# Redesigning a nanobody against a DUF2283 protein

The target is a DUF2283 domain-containing protein from Bacillaceae.

Target sequence: MIKRIEFNKEVKIGYIQVIKEIKAGMVHETDELKVNPYINLDLDKDNRIIGLEIFRDEANALKNASSKDNFYLKRDNMYSLRLNDNEVASRYSYLGLEFCFSEENHRGFIGFDILDISKYPEKTL

Starting nanobody, numbered sequentially along the chain like the target: QVQLVESGGGLVQAEGSLRLSCLVSGDIFSLATVGWYRQAPGKQREFVARISFIDLISYADSVRGRFTISKDNSKKTLYLQMGSLQPEDTAVYYCRLQSSDDYWGQGTQVTVSS

Predicted starting complex, target first:
Amino acid sequence: MIKRIEFNKEVKIGYIQVIKEIKAGMVHETDELKVNPYINLDLDKDNRIIGLEIFRDEANALKNASSKDNFYLKRDNMYSLRLNDNEVASRYSYLGLEFCFSEENHRGFIGFDILDISKYPEKTL
Amino acid sequence: QVQLVESGGGLVQAEGSLRLSCLVSGDIFSLATVGWYRQAPGKQREFVARISFIDLISYADSVRGRFTISKDNSKKTLYLQMGSLQPEDTAVYYCRLQSSDDYWGQGTQVTVSS
């Protein structure tokens, strides 16, 4: 079973599967998040963020995370992932996700909100 | 200290093939994310192909179906098999290893003549 969150502390890399299943061939493009180059975006053919690869100190947010049946917290018309209890100091919206950070310079990754539920159908989360 | 040494570049005619190699010094090769990027004159460096540390393989749309990335952990070598080459594939190709640090090779020139 593939874990939704993977973390390797030796190389300081983590991975978050934004959708519950990423199959071979689904990743059509990779980009760095404009405001935080330590967050890499795996994009499918429809420009959905299906995976996040997180590097260096930002990857530490994933250290104690685990995959669960209820991976996201559902609220009204959005889904949220929070990796810790830090207060949000800055946000950045891209491709239907809103990334949350504990520092004003878009550092200290906390998690994200999935705001565009039409772009990210619940059945894929 | 990790070092990446690319080889296999050169001049090739359109529709031809080349295989690039990147030899990595260091045991972290098998644990890290590795990939190929390229930079044509006057353009920004762009993603070509990547194998993430969880073994997800990704290709830029411009090379999908023509290029194949692979690696051999025992030889600490990353490969890029490039087929159906076109003049727009002309660039310096860089090997990249991403871990706790970000390592780049020196690049190898690929020139595709029409």
């Amino acid at each position: 079973m593939i874990k939704r969150i993977e973390f390797n502390k030796e190389v300081k890399i983590g991975y978050i599967q934004v959708i519950k299943e990423i199959k071979a061939g689904m990743v059509h493009e990779t980009d760095e998040l404009k405001v935080n180059p330590y967050i890499n975006l795996d994009l499918d053919k429809d420009n959905r963020i299906i995976g996040l690869e997180i590097f260096r100190d930002e990857a530490n947010a994933l250290k104690n995370a685990s995959s669960k049946d209820n991976f996201y917290l559902k609220r009204d018309n959005m889904y949220s992932l929070r990796l810790n209890d830090n207060e949000v100091a800055s946000r950045y919206s891209y491709l239907g996700l809103e990334f949350c950070f504990s520092e004003e310079n878009h550092r200290g990754f906390i998690g994200f909100d999935i705001l565009d539920i039409s772009k990210y159908p619940e059945k894929t989360l | 200290q990790v070092q990446l040494v690319e080889s296999g570049g050169g001049l090739v005619q359109a529709e031809g093939s080349l295989r690039l190699s990147c030899l990595v010094s260091g045991d972290i090769f098998s644990l890290a994310t590795v990939g190929w990027y390229r930079q044509a004159p006057g353009k920004q460096r762009e993603f070509v192909a990547r194998i993430s540390f969880i073994d997800l393989i990704s290709y830029a749309d411009s090379v999908r179906g023509r290029f194949t990335i692979s690696k051999d952990n025992s030889k600490k070598t990353l490969y890029l098999q490039m087929g159906s080459l076109q003049p727009e594939d002309t660039a310096v190709y860089y090997c990249r290893l991403q871990s706790s640090d970000d390592y780049w090779g020196q690049g190898t020139q690929v020139t595709v003549s029409s």

Every structure and outcome here is a computational prediction, and none comes from a binding experiment.

## CDR2 and the target's strands

The first mutant, I54V, performs about as well in silico as the starting design. Isoleucine 54, in the binder's CDR2, rests against the target's E6 and Y15. The slightly shorter valine keeps both and adds target I2, while the binder's F47 and F53 give up some contacts. The trade appears even, and the starting design remains the incumbent, the leading design on which each mutant is built.

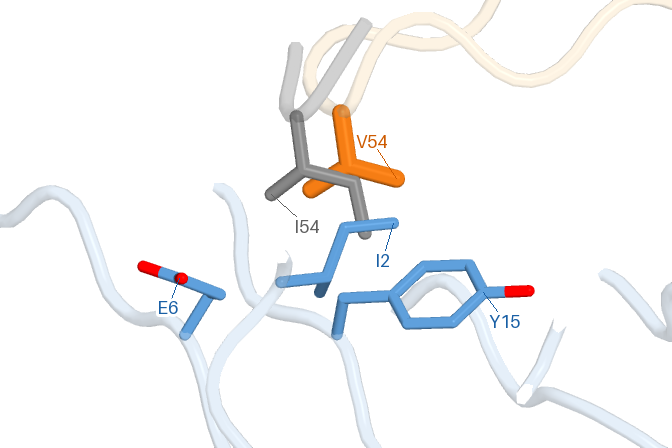
I54V beside target I2, E6 and Y15, with the old side chain in gray, the new one in orange and target residues in blue. The close-ups each come from a single predicted structure, whose polar contacts are dashed; the discussion ignores those that don't recur across predictions.

With R50N, also in CDR2, the modelled interaction gets weaker. The binder's arginine forms a salt bridge with the target's E53, whereas the short, neutral asparagine only grazes target T30 and E53. New hydrogen bonds appear elsewhere, but they apparently cannot replace a positive charge beside an acidic strand residue. R50 stays.

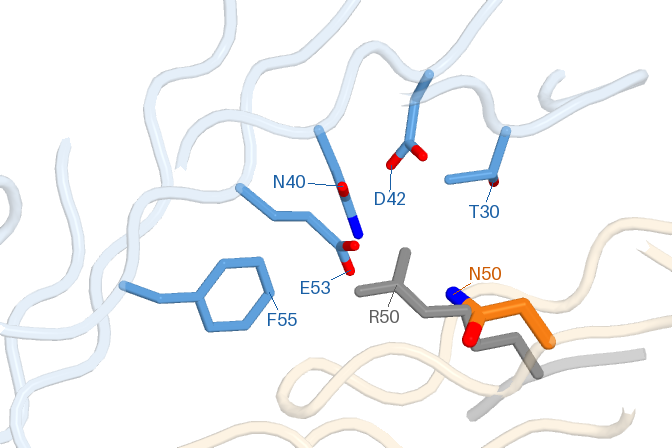
R50N with target residues T30, N40, D42, E53 and F55.

Predicted affinity decreases sharply with F53Y. The binder's F53 lies across the target's E6, N8, I13, G14 and Y15, where glycine's lack of a side chain plausibly leaves room for a ring. Tyrosine hydrogen-bonds to the backbone of target E6, F7 and I13, but its close packing shrinks to I13 and G14. Accommodating the hydroxyl may cost the ring its fit, and the change is dropped.

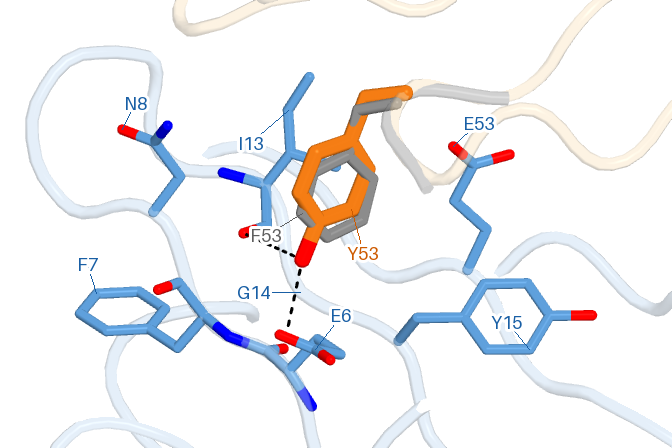
F53Y among target residues E6, F7, N8, I13, G14, Y15 and E53.

## Position 96 in CDR3

R96H underperforms the incumbent in silico. Arginine here reaches the target's E32 to form a salt bridge, while histidine, shorter and mostly uncharged at neutral pH, makes no consistent contact. The binder's framework residue F47 also leaves target E29 and T30. The missing charge pair is a plausible contributor, and arginine is retained.

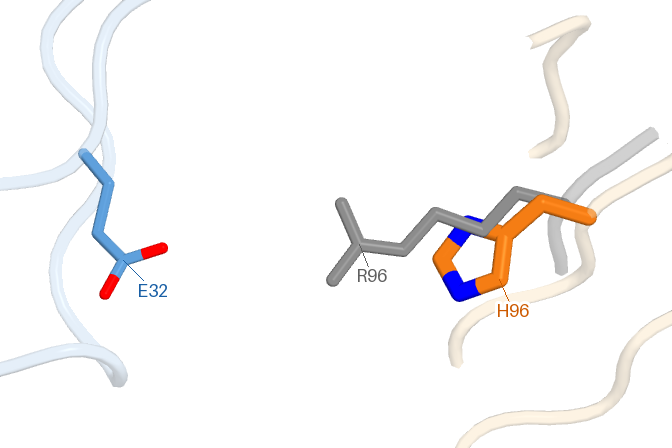
R96H and the target's E32.

## Side chains along CDR2 and CDR3

F53S leaves predicted affinity about where it was. Serine gives up most of the ring's contacts and keeps target I13, but hydrogen-bonds to target E53 through both its side chain and its backbone. The binder's T33 also gains contact with target F55. This polar arrangement seems to compensate, so an aromatic ring is not the only option here. With no gain, F53 stays.

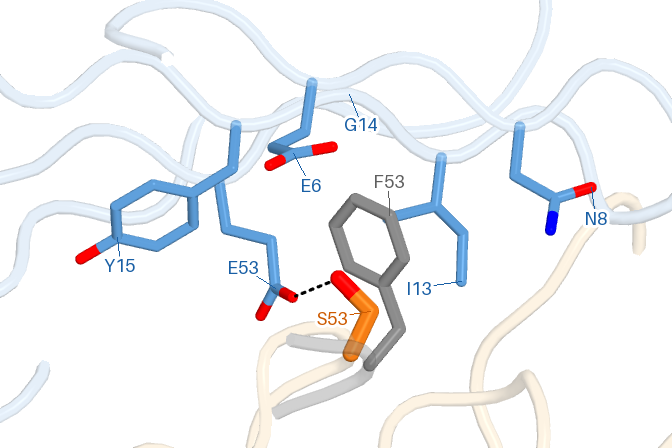
F53S with target E6, N8, I13, G14, Y15 and E53.

In CDR3, S100V makes no clear difference to the modelled interaction. The binder's serine shares a backbone-to-backbone hydrogen bond with target V11 and lies against K12. Valine preserves both, adds nonpolar contact with V11 and makes a backbone hydrogen bond to target R56. The position probably contributes mainly through its backbone, and the incumbent keeps serine.

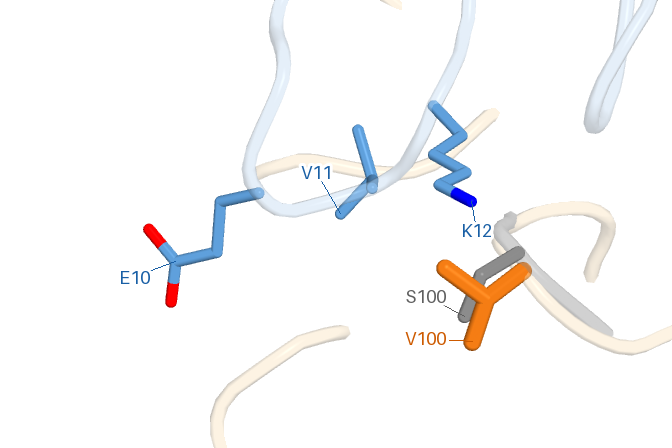
S100V next to target E10, V11 and K12.

L56W makes the modelled interaction much weaker. The binder's CDR2 leucine sits against the target's Y15 and I22, a natural hydrophobic match. Tryptophan keeps those partners and extends to target I2 and K23, but the binder's S58 loses target V27 and its F47 loses target E29 and T30. The bulky ring may displace the neighbouring surface, so the leucine stays.

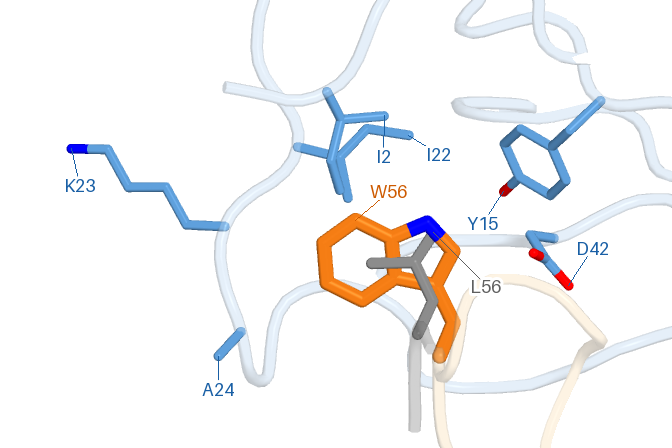
L56W with target I2, Y15, I22, K23, A24 and D42.

F53L underperforms by a wide margin in silico and is discarded. Where phenylalanine covered the target strands around G14, the leucine mutant cannot be placed on the target with any confidence, so there are no new contacts to interpret. Perhaps leucine offers neither the flat face of phenylalanine nor the hydrogen bonding of serine. Hydrophobicity alone does not seem to be enough.

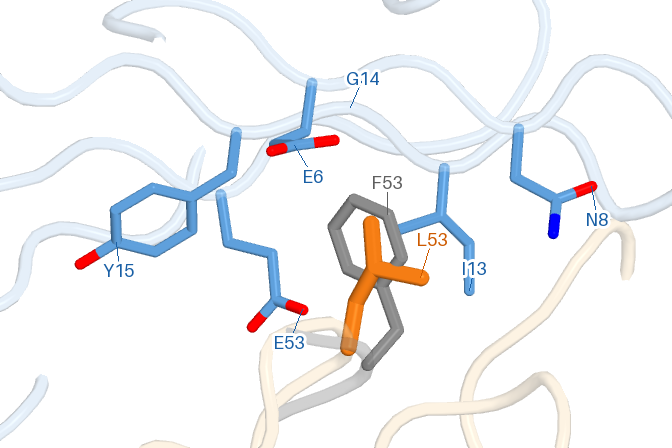
F53L shown with target E6, N8, I13, G14, Y15 and E53.

Predicted affinity also decreases steeply with R50S. The salt bridge to target E53 disappears, and serine merely brushes target T30. Nearby contacts go too, including that between the binder's T33 and target E53. Together with the asparagine result, this suggests that the site needs arginine's reach and charge, and R50 remains.

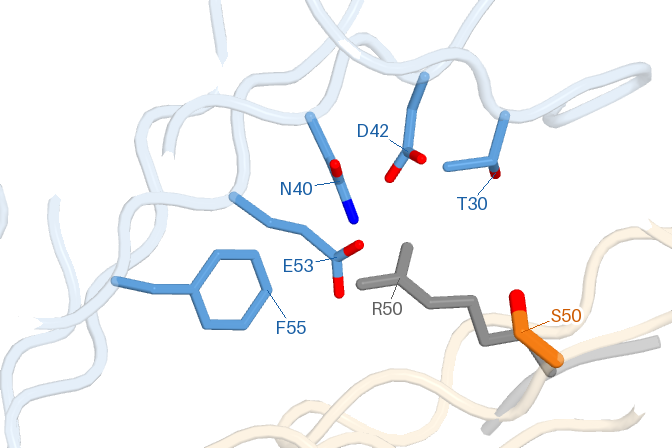
R50S with target residues T30, N40, D42, E53 and F55.

S99G outperforms the incumbent in silico and takes its place. The CDR3 serine leans on target V11, while glycine has only faint contact with target V11, K12, I13, F55 and R56. No strong new contact at this position explains the gain. Removing the side chain may let the loop settle closer, or adopt a backbone shape that serine disfavors.

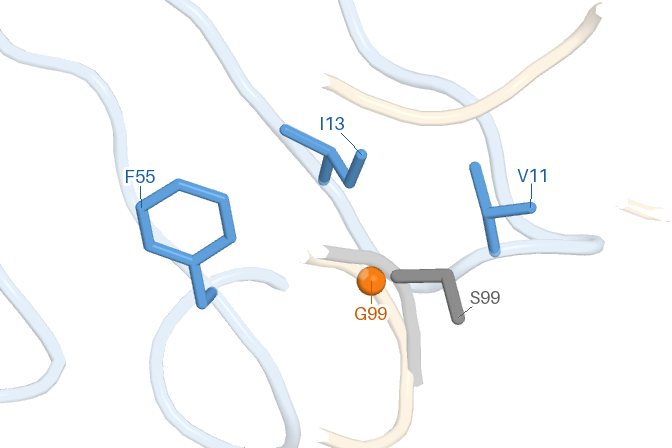
S99G beside target V11, I13 and F55.

## CDR2 and the surface around target V27

On the new S99G background, S58L makes the modelled interaction far weaker. The binder's serine touches target V27, and leucine spreads further, over H28, E29 and T30. Meanwhile the binder's F47 loses those same E29 and T30, and its R50 loses a hydrogen bond that the incumbent makes to target N40. Leucine seems to crowd a surface that F47 already uses, and it is not kept.

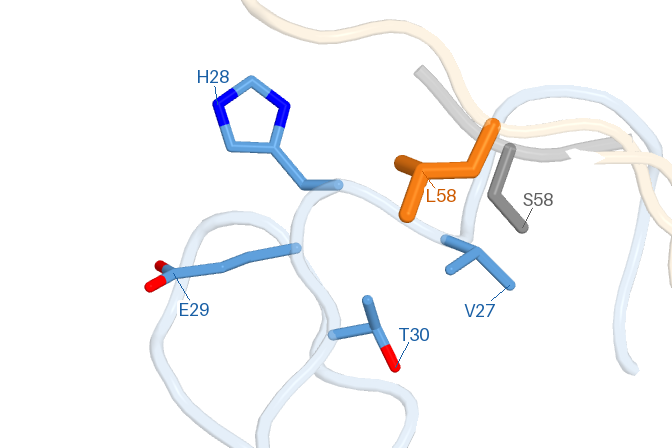
S58L along target V27, H28, E29 and T30.

L56N brings a large decrease in predicted affinity. Leucine's hydrophobic contact with target Y15 and I22 gives way to a hydrogen bond with Y15 and contact with V27. The binder's F47 again leaves target E29 and T30, and its D61 ends up near E29, putting like charges together. With tryptophan also faring badly, the position appears to want a medium-sized nonpolar side chain. L56 stays.

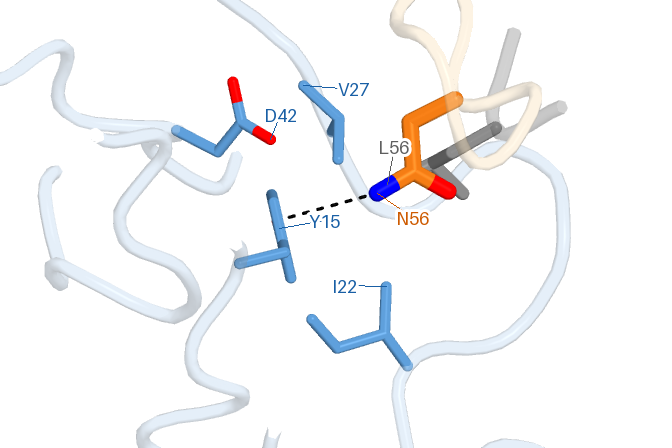
L56N with target Y15, I22, V27 and D42.

With S52A the modelled interaction gets stronger, and this mutant becomes the incumbent. Serine and alanine alike make only marginal contact with target E53, and the binder's R50 actually loses its hydrogen bond to target N40. The contacts do not explain the improvement. One possibility is that the serine hydroxyl was partly buried without a good partner.

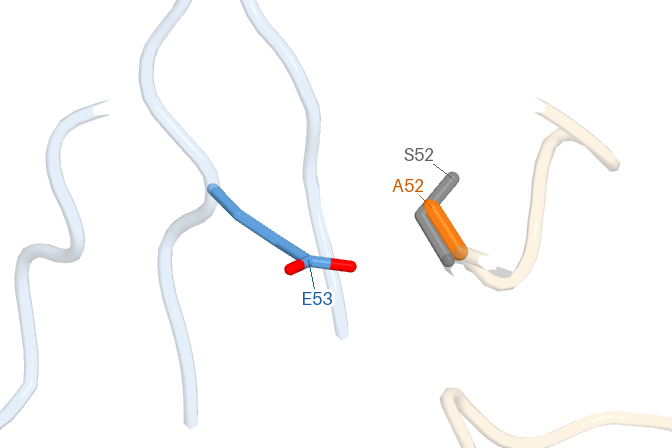
S52A near the target's E53.

## CDR1 and neighbouring CDR2 positions

Added to S52A+S99G, L31K leaves predicted affinity essentially unchanged. The CDR1 leucine touches E10 and V11 in a target loop. Lysine forms a salt bridge with E10 but lets go of V11. A charge pair that is probably exposed to water seems worth about as much as the nonpolar contact it replaces, and the incumbent keeps L31.

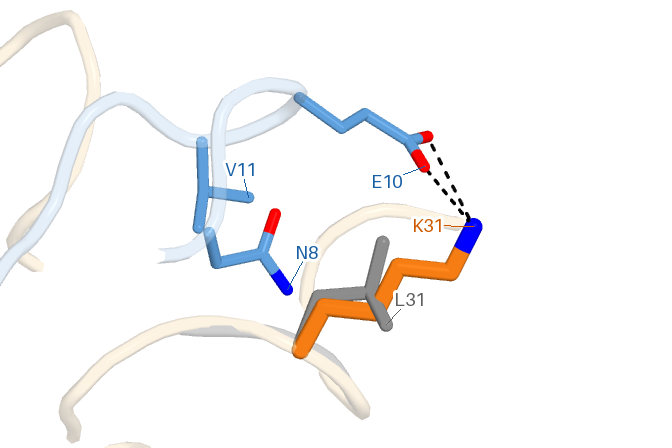
L31K with target N8, E10 and V11.

I54V, now made on the S52A+S99G incumbent, underperforms in silico. As before, valine keeps isoleucine's contacts with target E6 and Y15 and adds I2, so the contacts do not account for the difference. A change that was neutral in the starting design can evidently carry a cost in another background. Isoleucine is retained.

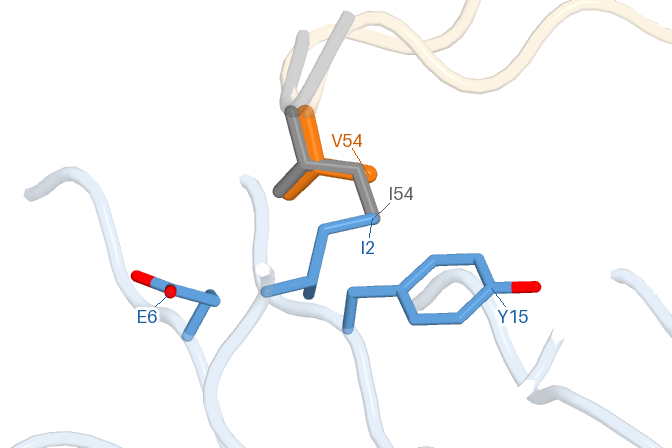
I54V on the S52A+S99G background, with target I2, E6 and Y15.

S58V comes out level with the incumbent in silico and is not adopted. Like serine, valine touches only target V27, without leucine's spread along the strand. Elsewhere the binder's R50 gains a hydrogen bond to target T30 and its F53 reaches target F7, while its R96 loses the salt bridge to E32. Valine appears compact enough to fit, and that salt bridge can apparently be traded for other contacts.

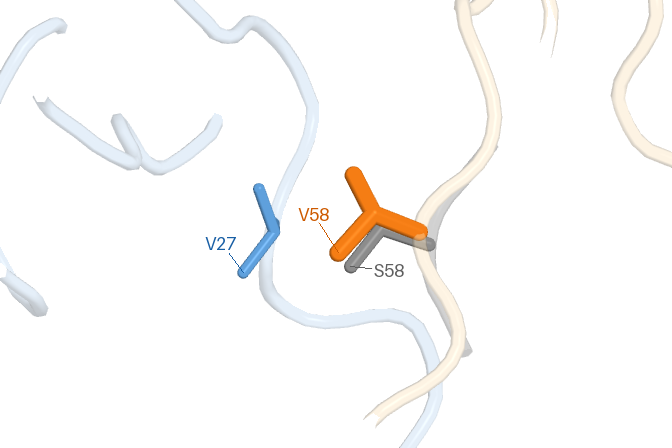
S58V beside the target's V27.

## Paired changes across the loops

Predicted affinity increases with S58G+D102E, which becomes the new incumbent. Glycine 58 retains only a light touch on target V27, but the binder's L56 now reaches V27, and its Y59 forms a backbone-to-backbone hydrogen bond with it. In CDR3, position 102 stays on the fringe of target R56, whether aspartate or glutamate. Glycine may let the two backbones approach, but neither change is tested alone, so the gain belongs to the pair.

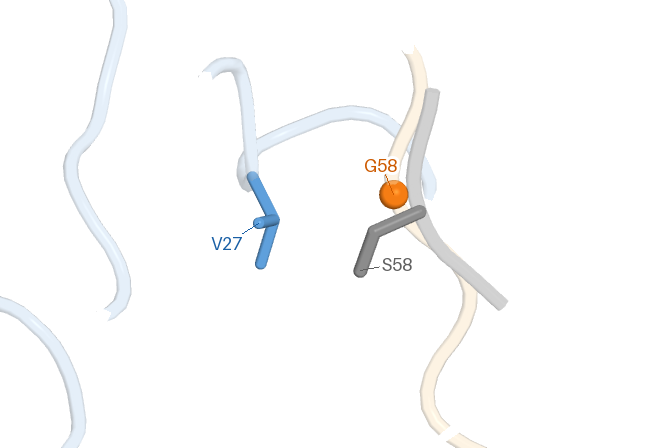
The S58G change of S58G+D102E, with target V27.

L31I+I54R makes the modelled interaction much weaker and is set aside. Isoleucine 31 keeps leucine's contacts with target E10 and V11. Arginine 54 still lies against target E6 and Y15, adding a salt bridge to E6 and a hydrogen bond to Q17. However, the binder's L56 loses target I22, its Y59 loses the backbone bond to target V27, and its R64 loses a bond to the backbone of target G25. The long arginine may shift CDR2, though the loss cannot be assigned to either change alone.

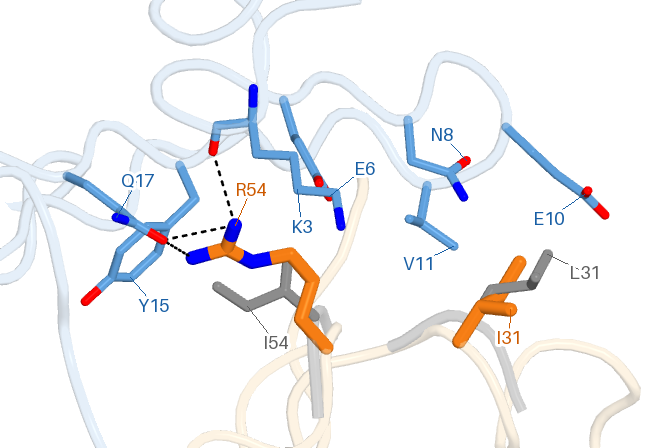
L31I+I54R with target K3, E6, N8, E10, V11, Y15 and Q17.

## The resulting design

The best design overall is S52A+S58G+S99G+D102E. It far outperforms the starting nanobody in silico, and its interface is predicted with confidence.

Final sequence: QVQLVESGGGLVQAEGSLRLSCLVSGDIFSLATVGWYRQAPGKQREFVARIAFIDLIGYADSVRGRFTISKDNSKKTLYLQMGSLQPEDTAVYYCRLQGSDEYWGQGTQVTVSS

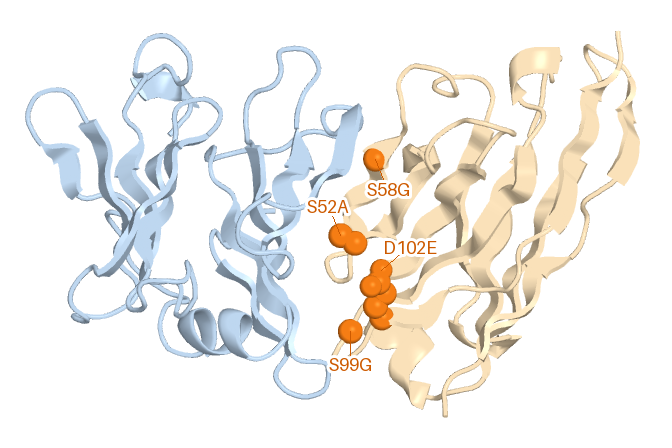
The whole final complex, with the target in pale blue, the binder in pale orange and the side chains that differ from the start as orange spheres.

## What this target wants from a binder

The predictions favor long, positively charged side chains facing the target's acidic strands. In the final model, the binder's R50 pairs with target D42 and E53, supported by a hydrogen bond from its T33 to E53, and its R96 pairs with target E32. The binder's D101 supplies the opposite charge for target R56.

Around target G14 and Y15, the models favor phenylalanine at binder position 53, with serine a comparable alternative, along with isoleucine at 54 and leucine at 56. The binder's F47 covers target E29 and T30, while its I28 and L31 meet target V11. Position 31 also tolerates lysine.

Small residues are favored at binder positions 52 and 99, and glycine at 58 does well in combination with E102. The final model has close backbone pairing, from binder Y59 to target V27 and from binder S100 to target V11, with the binder's D61 and R64 holding the target region around H28.

The predictions argue against short, neutral replacements for the binder's R50 and R96, tyrosine or leucine at 53, tryptophan or asparagine at 56, leucine at 58, and the L31I+I54R pair. They also advise against adding contacts for their own sake, since several mutants that reach more of the target lose neighbouring interactions and have much lower predicted affinity.